# Nanobody changes against a Flavobacterium DUF4833 protein

A tyrosine at the end of a short helical stretch, where nonpolar side chains met a polar loop, was the landmark of this site. The target was a DUF4833 domain-containing protein from Flavobacterium, possibly one domain of it, and the binder was a 113-residue nanobody, numbered sequentially. All structures and binding changes here were computed, not measured.

Target sequence: MKKIWFLLFVSLSMQAQKGYPTPTITDNHLFYIQHSKNHNTFVYEANFDDSKFDDAEPIKIHRVAYTKGGVKEELTKIQRKLAYGVDVRKLKENHYEFTLVSYPDKKLYLELGPKDKPQVKTVVNGKKMILARMYLSMEESKSIKPKVEYIDFYGIDPETKKEIKERFFMK

Starting nanobody: DVQLQASGGGSVQAGGSLRLSCVASQNIFDEYAVGWYRQVPGSQRERVALIIDIAIYYAGSVEGRFTISRDNAKNSIYLQMNNLKPEDSAVYYCRAEGNRDYWGQGTQVTVSS

The two are predicted to dock like this:
Amino acid sequence: MKKIWFLLFVSLSMQAQKGYPTPTITDNHLFYIQHSKNHNTFVYEANFDDSKFDDAEPIKIHRVAYTKGGVKEELTKIQRKLAYGVDVRKLKENHYEFTLVSYPDKKLYLELGPKDKPQVKTVVNGKKMILARMYLSMEESKSIKPKVEYIDFYGIDPETKKEIKERFFMK
Amino acid sequence: DVQLQASGGGSVQAGGSLRLSCVASQNIFDEYAVGWYRQVPGSQRERVALIIDIAIYYAGSVEGRFTISRDNAKNSIYLQMNNLKPEDSAVYYCRAEGNRDYWGQGTQVTVSS
């Protein structure tokens, strides 16, 4: 009995997040978040049109719902306010600093990259990256205050153009 | 419709511990903030602890003493309550808040001095 191998073949770049829906990558795609608490994918896109970000809401967010076969859905108000939303500060034209509402200590930078394509830059463990996705792992059995144990940041090294991964352990 | 059932309340002396449980009739974690609220007679319900995916929040009065947790396979959330004080006496309710809002039946916690 021989399996049809290539039908089961998963891209090596996606193997760490088996069973999560992969978003459709659009021209305004920035990055996505997956985590250990469910199998949904949370997609961050630039609100960018005609060479400008929307200053009032430069980043739009939606979820790809695993239990609904990968359907694109709006975040609920509570998800946006408490988990996946962003706090944004404009630095200059087409350049913003932002944080996730649930992780305010991590600064992310929204900007235009090559060919004026929106991208997010960050530094993890001293290494610069163009952020592609994050995986958050929460250890439930560990302590009096269970919390995110580590975040895996996946991206592209802006100098080498190679894929990189940096694990950041939460205190 | 989602049904929530809270249990685990009871009477305990100050300094004691209790563990509350809340079981949902179906998955409540994908779209909902889930947590515990409490109410004393004549007051509004107050938030005690809340989980929304990877984010966890506590009321300042219980931080360090109470721990919220969840078990996805059992559609359950828990509240471990340690070092209980008389002011923790209340009816405790579980809640799932999202596009809809579901409340469990209350469970009484009584802490005697």

That tyrosine, the target's Tyr84, began hydrogen-bonded to binder Asp53. The binder's CDR2 lay across the target's helix (Ile78 to Tyr84) and neighbouring strands (His35, Leu136, Met138). CDR1 reached target Lys68, and CDR3 touched target Ile78. Each step altered the running best, initially the starting nanobody.

## 1. D53Q+E97F

Per the run, D53Q+E97F appeared to compromise predicted binding severely. Asp53 in CDR2 had rested against target His35 and Tyr84 and hydrogen-bonded to Asn38 and Tyr84, while Glu97 in CDR3 had lain against target Ile78. The variant, lacking both negative charges, could not be placed reliably, and neither change could be blamed alone.

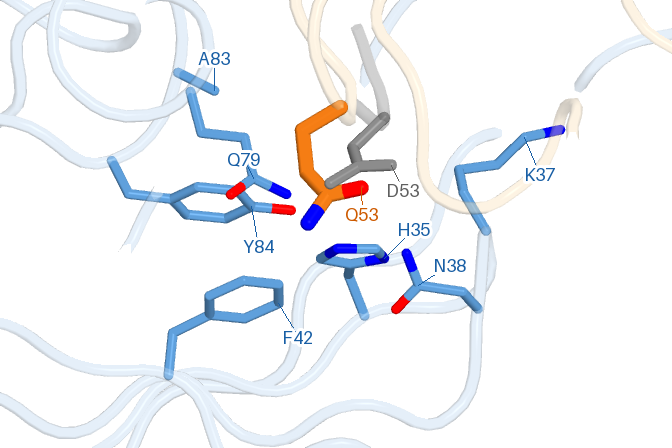
D53Q laid onto the earlier pose near target His35, Asn38 and Tyr84, with the old side chain gray, the new one orange and target residues blue. In every panel, a dashed line is a polar contact in that particular model; a bond that most other predictions lack is treated as absent in the text.

## 2. D53N+E97I

D53N+E97I in the binder likely made a far poorer binder than the running best, by prediction. Asparagine nearly matches aspartate in shape, yet again no dependable pose emerged. The charge beside target His35 and Tyr84 may have mattered, but so may the loss of binder Glu97.

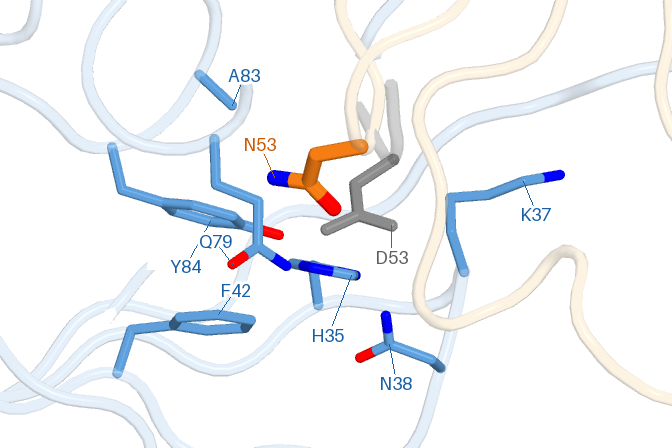
D53N laid onto the earlier pose near target His35, Asn38 and Tyr84.

## 3. A55F

Next came A55F in CDR2, which raised the predicted affinity. Ala55 had only grazed target Leu82, Ser102 and Met138. The phenylalanine ring settled against target Ala83, Tyr84, Ser102 and Leu136, probably filling a mostly nonpolar space that a methyl group left open.

Binder Asp30 also gained a backbone hydrogen bond to target Asn40 and contact with Thr67, and binder Ile54 reached target Lys37. Binder Ile52 lost target Gln79, and Asp53 stopped packing against target Tyr84. The A55F design became the running best.

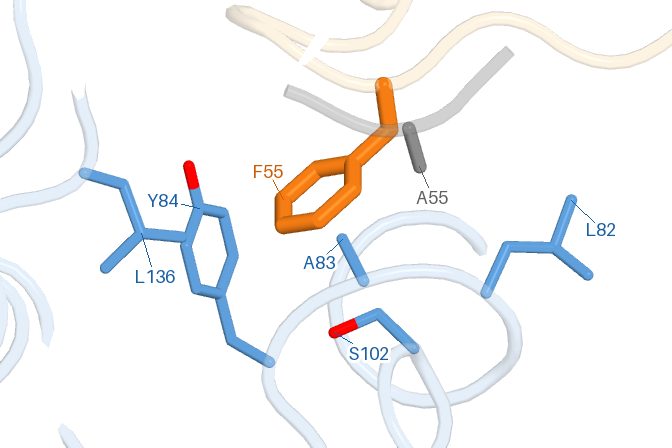
A55F among target Leu82, Ala83, Tyr84, Ser102 and Leu136.

## 4. I56V

Basically, I56V left modelled binding where it was. In this comparison CDR2's Ile56 had no lasting target contact, and valine only brushed target Pro146, so the missing carbon seemed to have done little. Binder Asp30 picked up a backbone hydrogen bond to target Arg63, but the change was not kept.

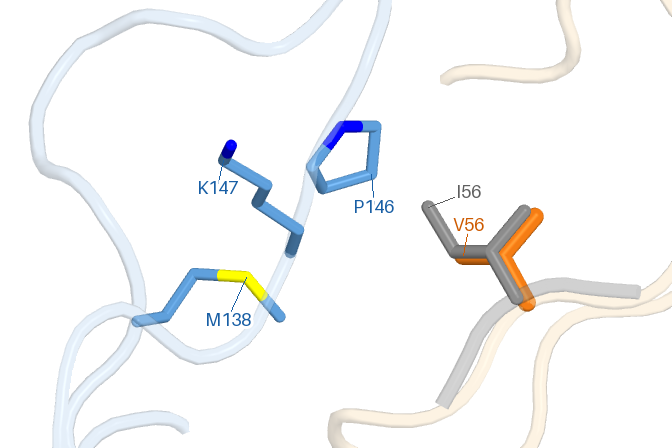
I56V beside target Met138, Pro146 and Lys147.

## 5. F55M+G98Y

Per the run, F55M+G98Y appeared to damage predicted binding badly. Phe55 had sat against target Ala83, Tyr84, Ser102 and Leu136, and Gly98 in CDR3 had skimmed target Thr76. The variant found no convincing pose. Flexible methionine may have replaced the ring poorly, or tyrosine may have crowded a loop position suited to glycine.

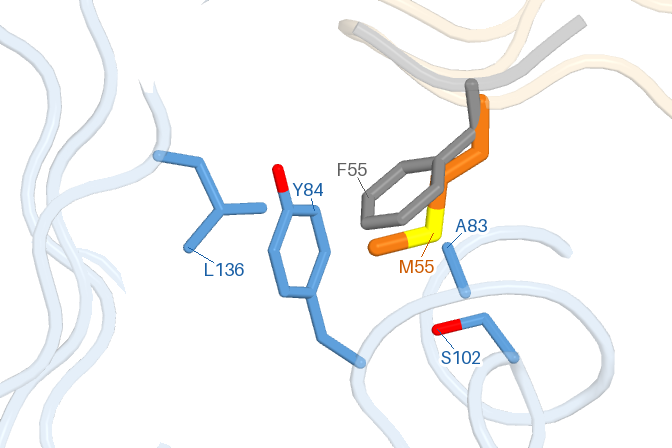
F55M among target Ala83, Tyr84, Ser102 and Leu136.

## 6. D30E+Y57R

D30E+Y57R gave what was predicted to be a much weaker binder than the running best. Asp30 in CDR1 had nestled against target Asn38 and Thr67, with a backbone hydrogen bond to Asn40, whereas the longer glutamate merely grazed Asn38. In CDR2, Arg57 kept the tyrosine's hydrogen bond to the backbone of target Leu82 but lost its packing there.

Binder Ile54 also lost target Val148 and Phe55 lost target Leu136, although Asp53 regained packing on target Tyr84. Either change could have loosened the fit.

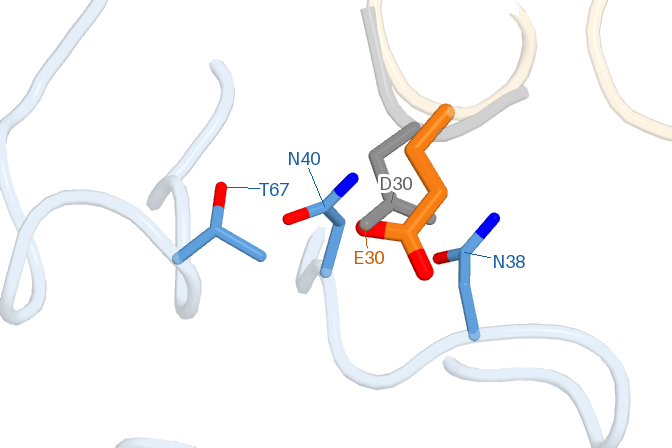
D30E beside target Asn38, Asn40 and Thr67.

## 7. I52T+I54L

With I52T+I54L, both in CDR2, the computed affinity fell steeply. Ile52 had covered target Ile78, Leu82 and Ala83, and Ile54 had met target His35, Lys37, Leu136, Met138 and Val148. No trustworthy pose remained. Threonine may have put a hydroxyl against a greasy helix face, or leucine's different branching may have fitted the strands badly; the two were not tested apart.

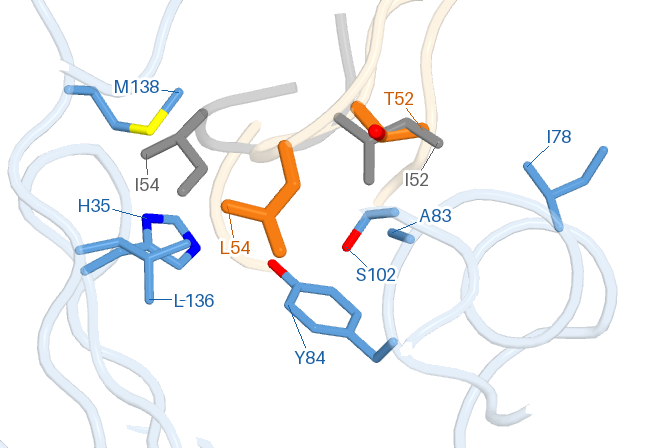
I52T and I54L near target His35, Ile78, Ala83, Tyr84, Leu136 and Met138.

## 8. F29L+Y57F

Basically, F29L+Y57F pushed predicted binding upward. Phe29 in CDR1 had scarcely reached target Asn38, and leucine made no persistent contact. Phe57 still lay against target Leu82 but, without the hydroxyl, lost the hydrogen bond to its backbone. Binder Ala33 also slipped off target Ile78.

These losses did not explain the gain, and neither change could take the credit alone. Both were carried into the new running best.

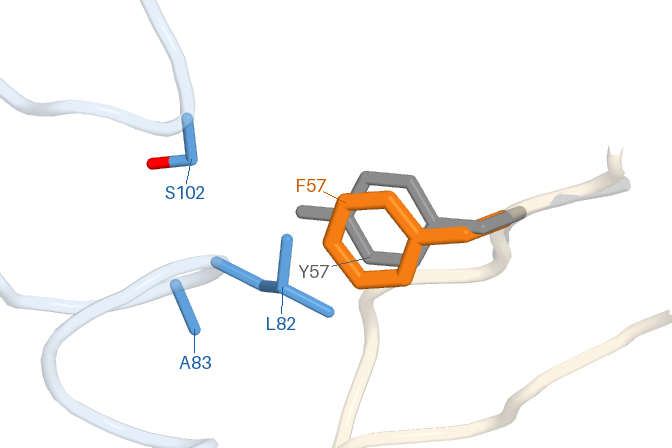
Y57F beside target Leu82, Ala83 and Ser102.

## 9. I56V

Per the run, I56V on this newer background appeared neutral for predicted binding. Isoleucine and valine both rested on target Pro146, and binder Asp53 regained packing on target Tyr84. The smaller side chain apparently covered the proline well enough. The running best kept Ile56.

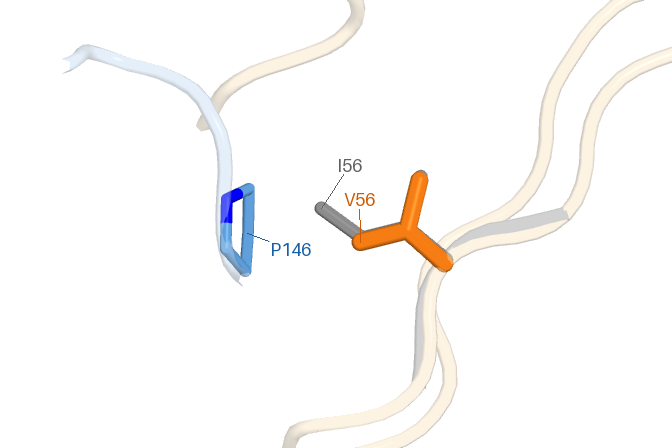
I56V beside target Pro146.

## 10. E31L

E31L in the binder's CDR1 was modelled as far poorer than the running best. Glu31 had formed a salt bridge with target Arg63, hydrogen-bonded to Thr67 and leaned on Lys68, despite the like charge of target Glu73 nearby. Leucine held no stable contact, and renewed packing of binder Asp53 on target Tyr84 did not compensate. This polar patch, with its arginine and lysine, seemed to favor a carboxylate.

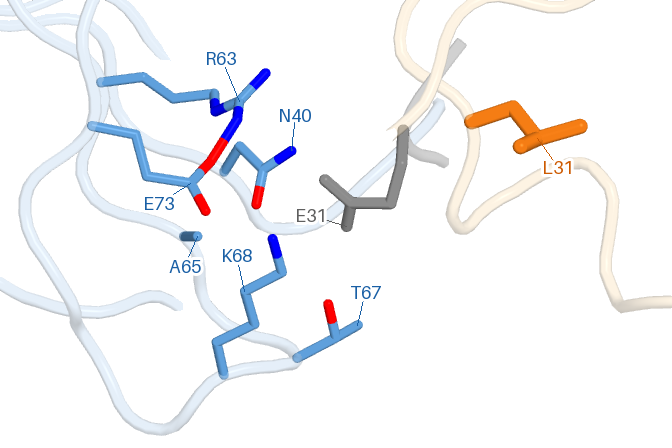
E31L near target Arg63, Thr67, Lys68 and Glu73.

## 11. E97V

E97V in CDR3 lowered the expected affinity relative to the running best. Valine sat more firmly on target Ile78, which the glutamate had only brushed in this comparison. In CDR1, however, binder Asp30 lost its hydrogen bonds to target Asn38 and Asn40 and its contact with Thr67. The local nonpolar gain may have cost a small shift of the whole binder.

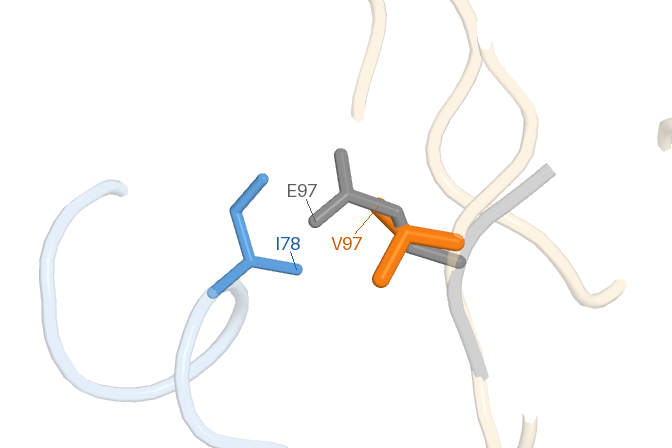
E97V beside target Ile78.

## 12. I54V

Basically, I54V in CDR2 moved computed binding up. Valine kept the isoleucine's contacts with target His35, Leu136, Met138 and Val148, giving up only Lys37, and binder Ala33 returned to target Ile78. A smaller side chain with the same beta branching may have let the loop seat more comfortably. Val54 joined the running best.

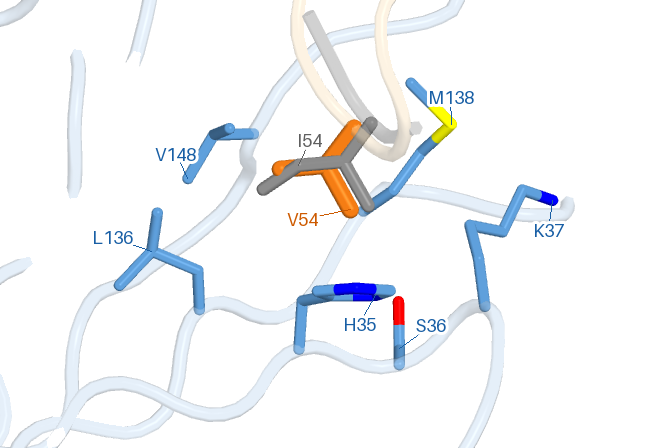
I54V among target His35, Lys37, Leu136, Met138 and Val148.

## 13. I56L

Per the run, I56L appeared to weaken predicted binding. Ile56 now spanned target Met138 and Pro146, while leucine reached only Pro146, and binder Ala33 lost target Ile78. Since valine had been tolerated on earlier backgrounds, beta branching may have mattered more here than size.

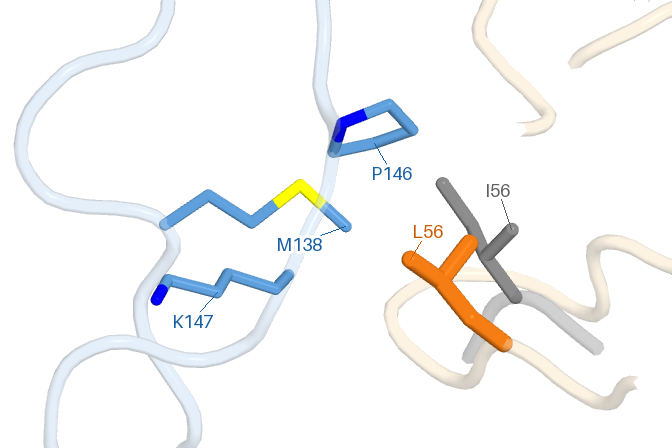
I56L beside target Met138, Pro146 and Lys147.

## 14. E97N

E97N in the binder was likely poorer than the running best, as modelled. Asparagine lay against target Ile78 just as glutamate had. As with valine, though, binder Asp30 lost its hold on target Asn38, Asn40 and Thr67. Polarity alone seemed not to replace the glutamate.

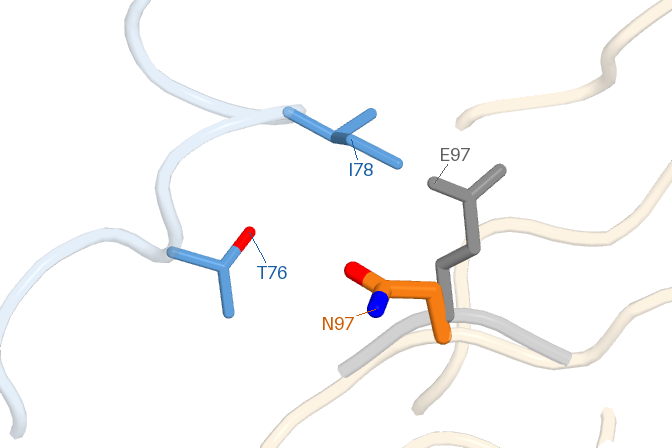
E97N beside target Thr76 and Ile78.

## 15. E97R

E97R, a charge reversal, lowered the predicted affinity. Arginine also rested on target Ile78, and nothing shifted elsewhere, so the contacts did not explain the drop. With nonpolar, neutral polar and positive replacements all falling short, the negative charge may have helped, although no salt bridge was seen.

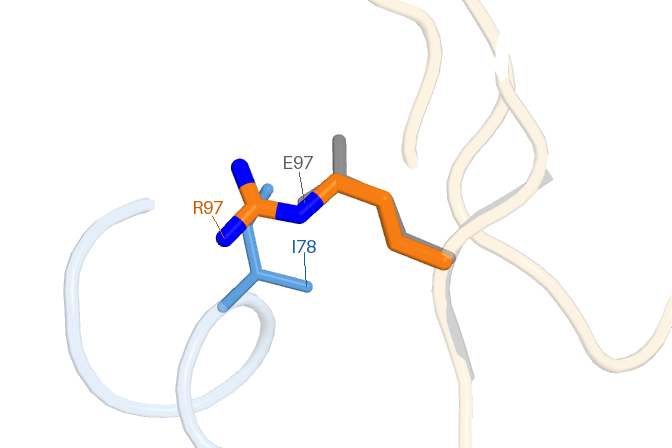
E97R beside target Ile78.

## 16. E31T+F57Y

Basically, E31T+F57Y pushed modelled binding downward. Glu31 had touched only target Lys68 in this comparison; threonine kept that and added packing and a backbone hydrogen bond with target Arg63. Tyr57 restored the hydrogen bond to target Leu82's backbone while still lying against it, and binder Asp30 gained a backbone hydrogen bond to target Asn38.

The added contacts did not account for the decline. Losing the charge at binder position 31 would fit step 10, and restoring the hydroxyl at 57 would fit step 8, but neither was isolated here.

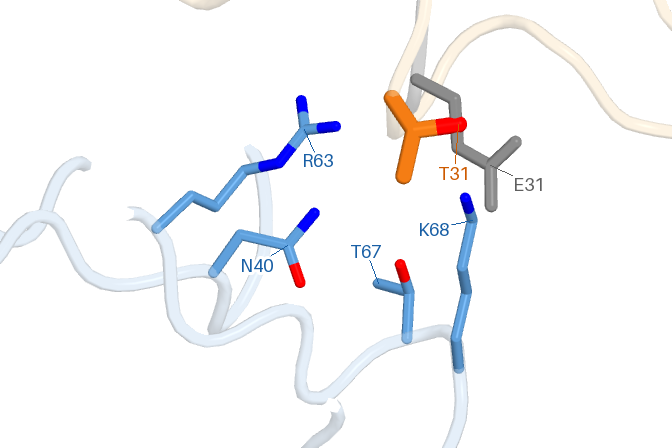
E31T near target Asn40, Arg63, Thr67 and Lys68.

## 17. D53E

Per the run, D53E appeared to compromise predicted binding heavily. Asp53 had rested on target His35 and hydrogen-bonded to Tyr84. The longer glutamate instead hydrogen-bonded to target Asn38 and Asn40, lay against Phe42 and Tyr84, and formed a salt bridge with Arg63.

Binder Asp30 lost its hydrogen bond to target Asn38, Ala33 left target Ile78, and Val54 left target Leu136. New contacts joined the binder's own Thr67 to target Ile144 and binder Glu97 to target Thr76. The extra carbon probably displaced the binder, outweighing the new polar bonds.

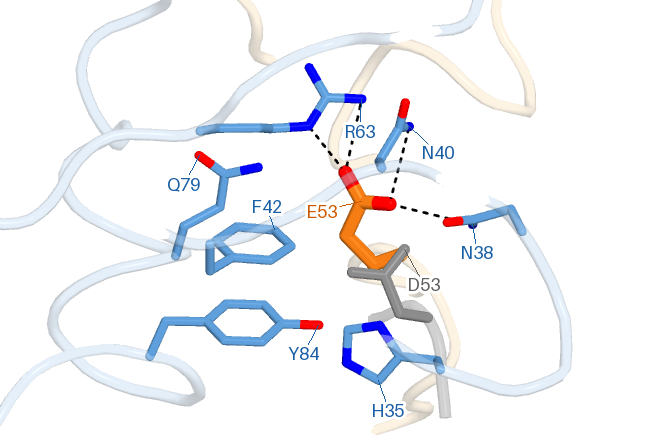
D53E among target His35, Asn38, Asn40, Phe42, Arg63 and Tyr84.

## The overall best design

The best design came from step 12 and carried F29L+I54V+A55F+Y57F. It was predicted to bind far better than the start, with a confidently modelled interface.

Final nanobody: DVQLQASGGGSVQAGGSLRLSCVASQNILDEYAVGWYRQVPGSQRERVALIIDVFIFYAGSVEGRFTISRDNAKNSIYLQMNNLKPEDSAVYYCRAEGNRDYWGQGTQVTVSS

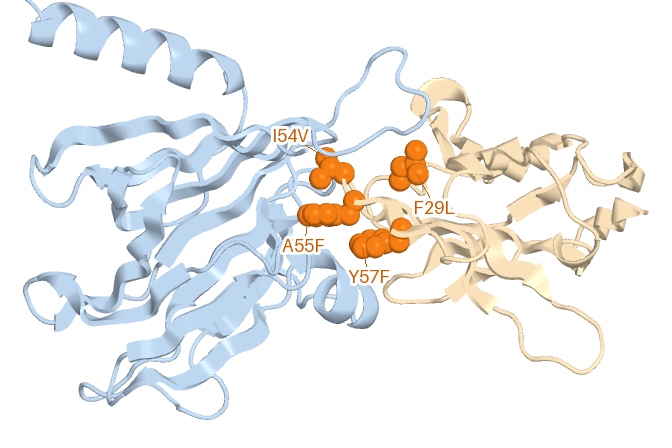
The whole final complex, with the target pale blue, the binder pale orange and side chains that differ from the start as orange spheres.

## What this target wanted

The predictions favored a largely nonpolar CDR2. Binder Phe55 suited the space beside target Tyr84 and Leu136, and valine outdid isoleucine at 54, against target His35, Leu136, Met138 and Val148. Beta-branched Ile56 covered target Met138 and Pro146. Binder Ala33, Leu50, Ile52 and Phe57 lined the target's helix from Ile78 to Ala83, though Phe57 was favored only together with Leu29.

Around this core, the predictions favored the original acidic residues: short Asp53 at target His35 and Tyr84, Asp30 at target Asn38 and Asn40, Glu31 near target Arg63 and Lys68, and Glu97 beside target Ile78. The case for Asp30 was less direct, since it was changed only in a pair.

They argued against lengthening Asp53, putting leucine at 31 or 56, and replacing Glu97. Extra hydrogen bonds or salt bridges were no guarantee of better predicted binding, particularly when existing packing was lost to make them.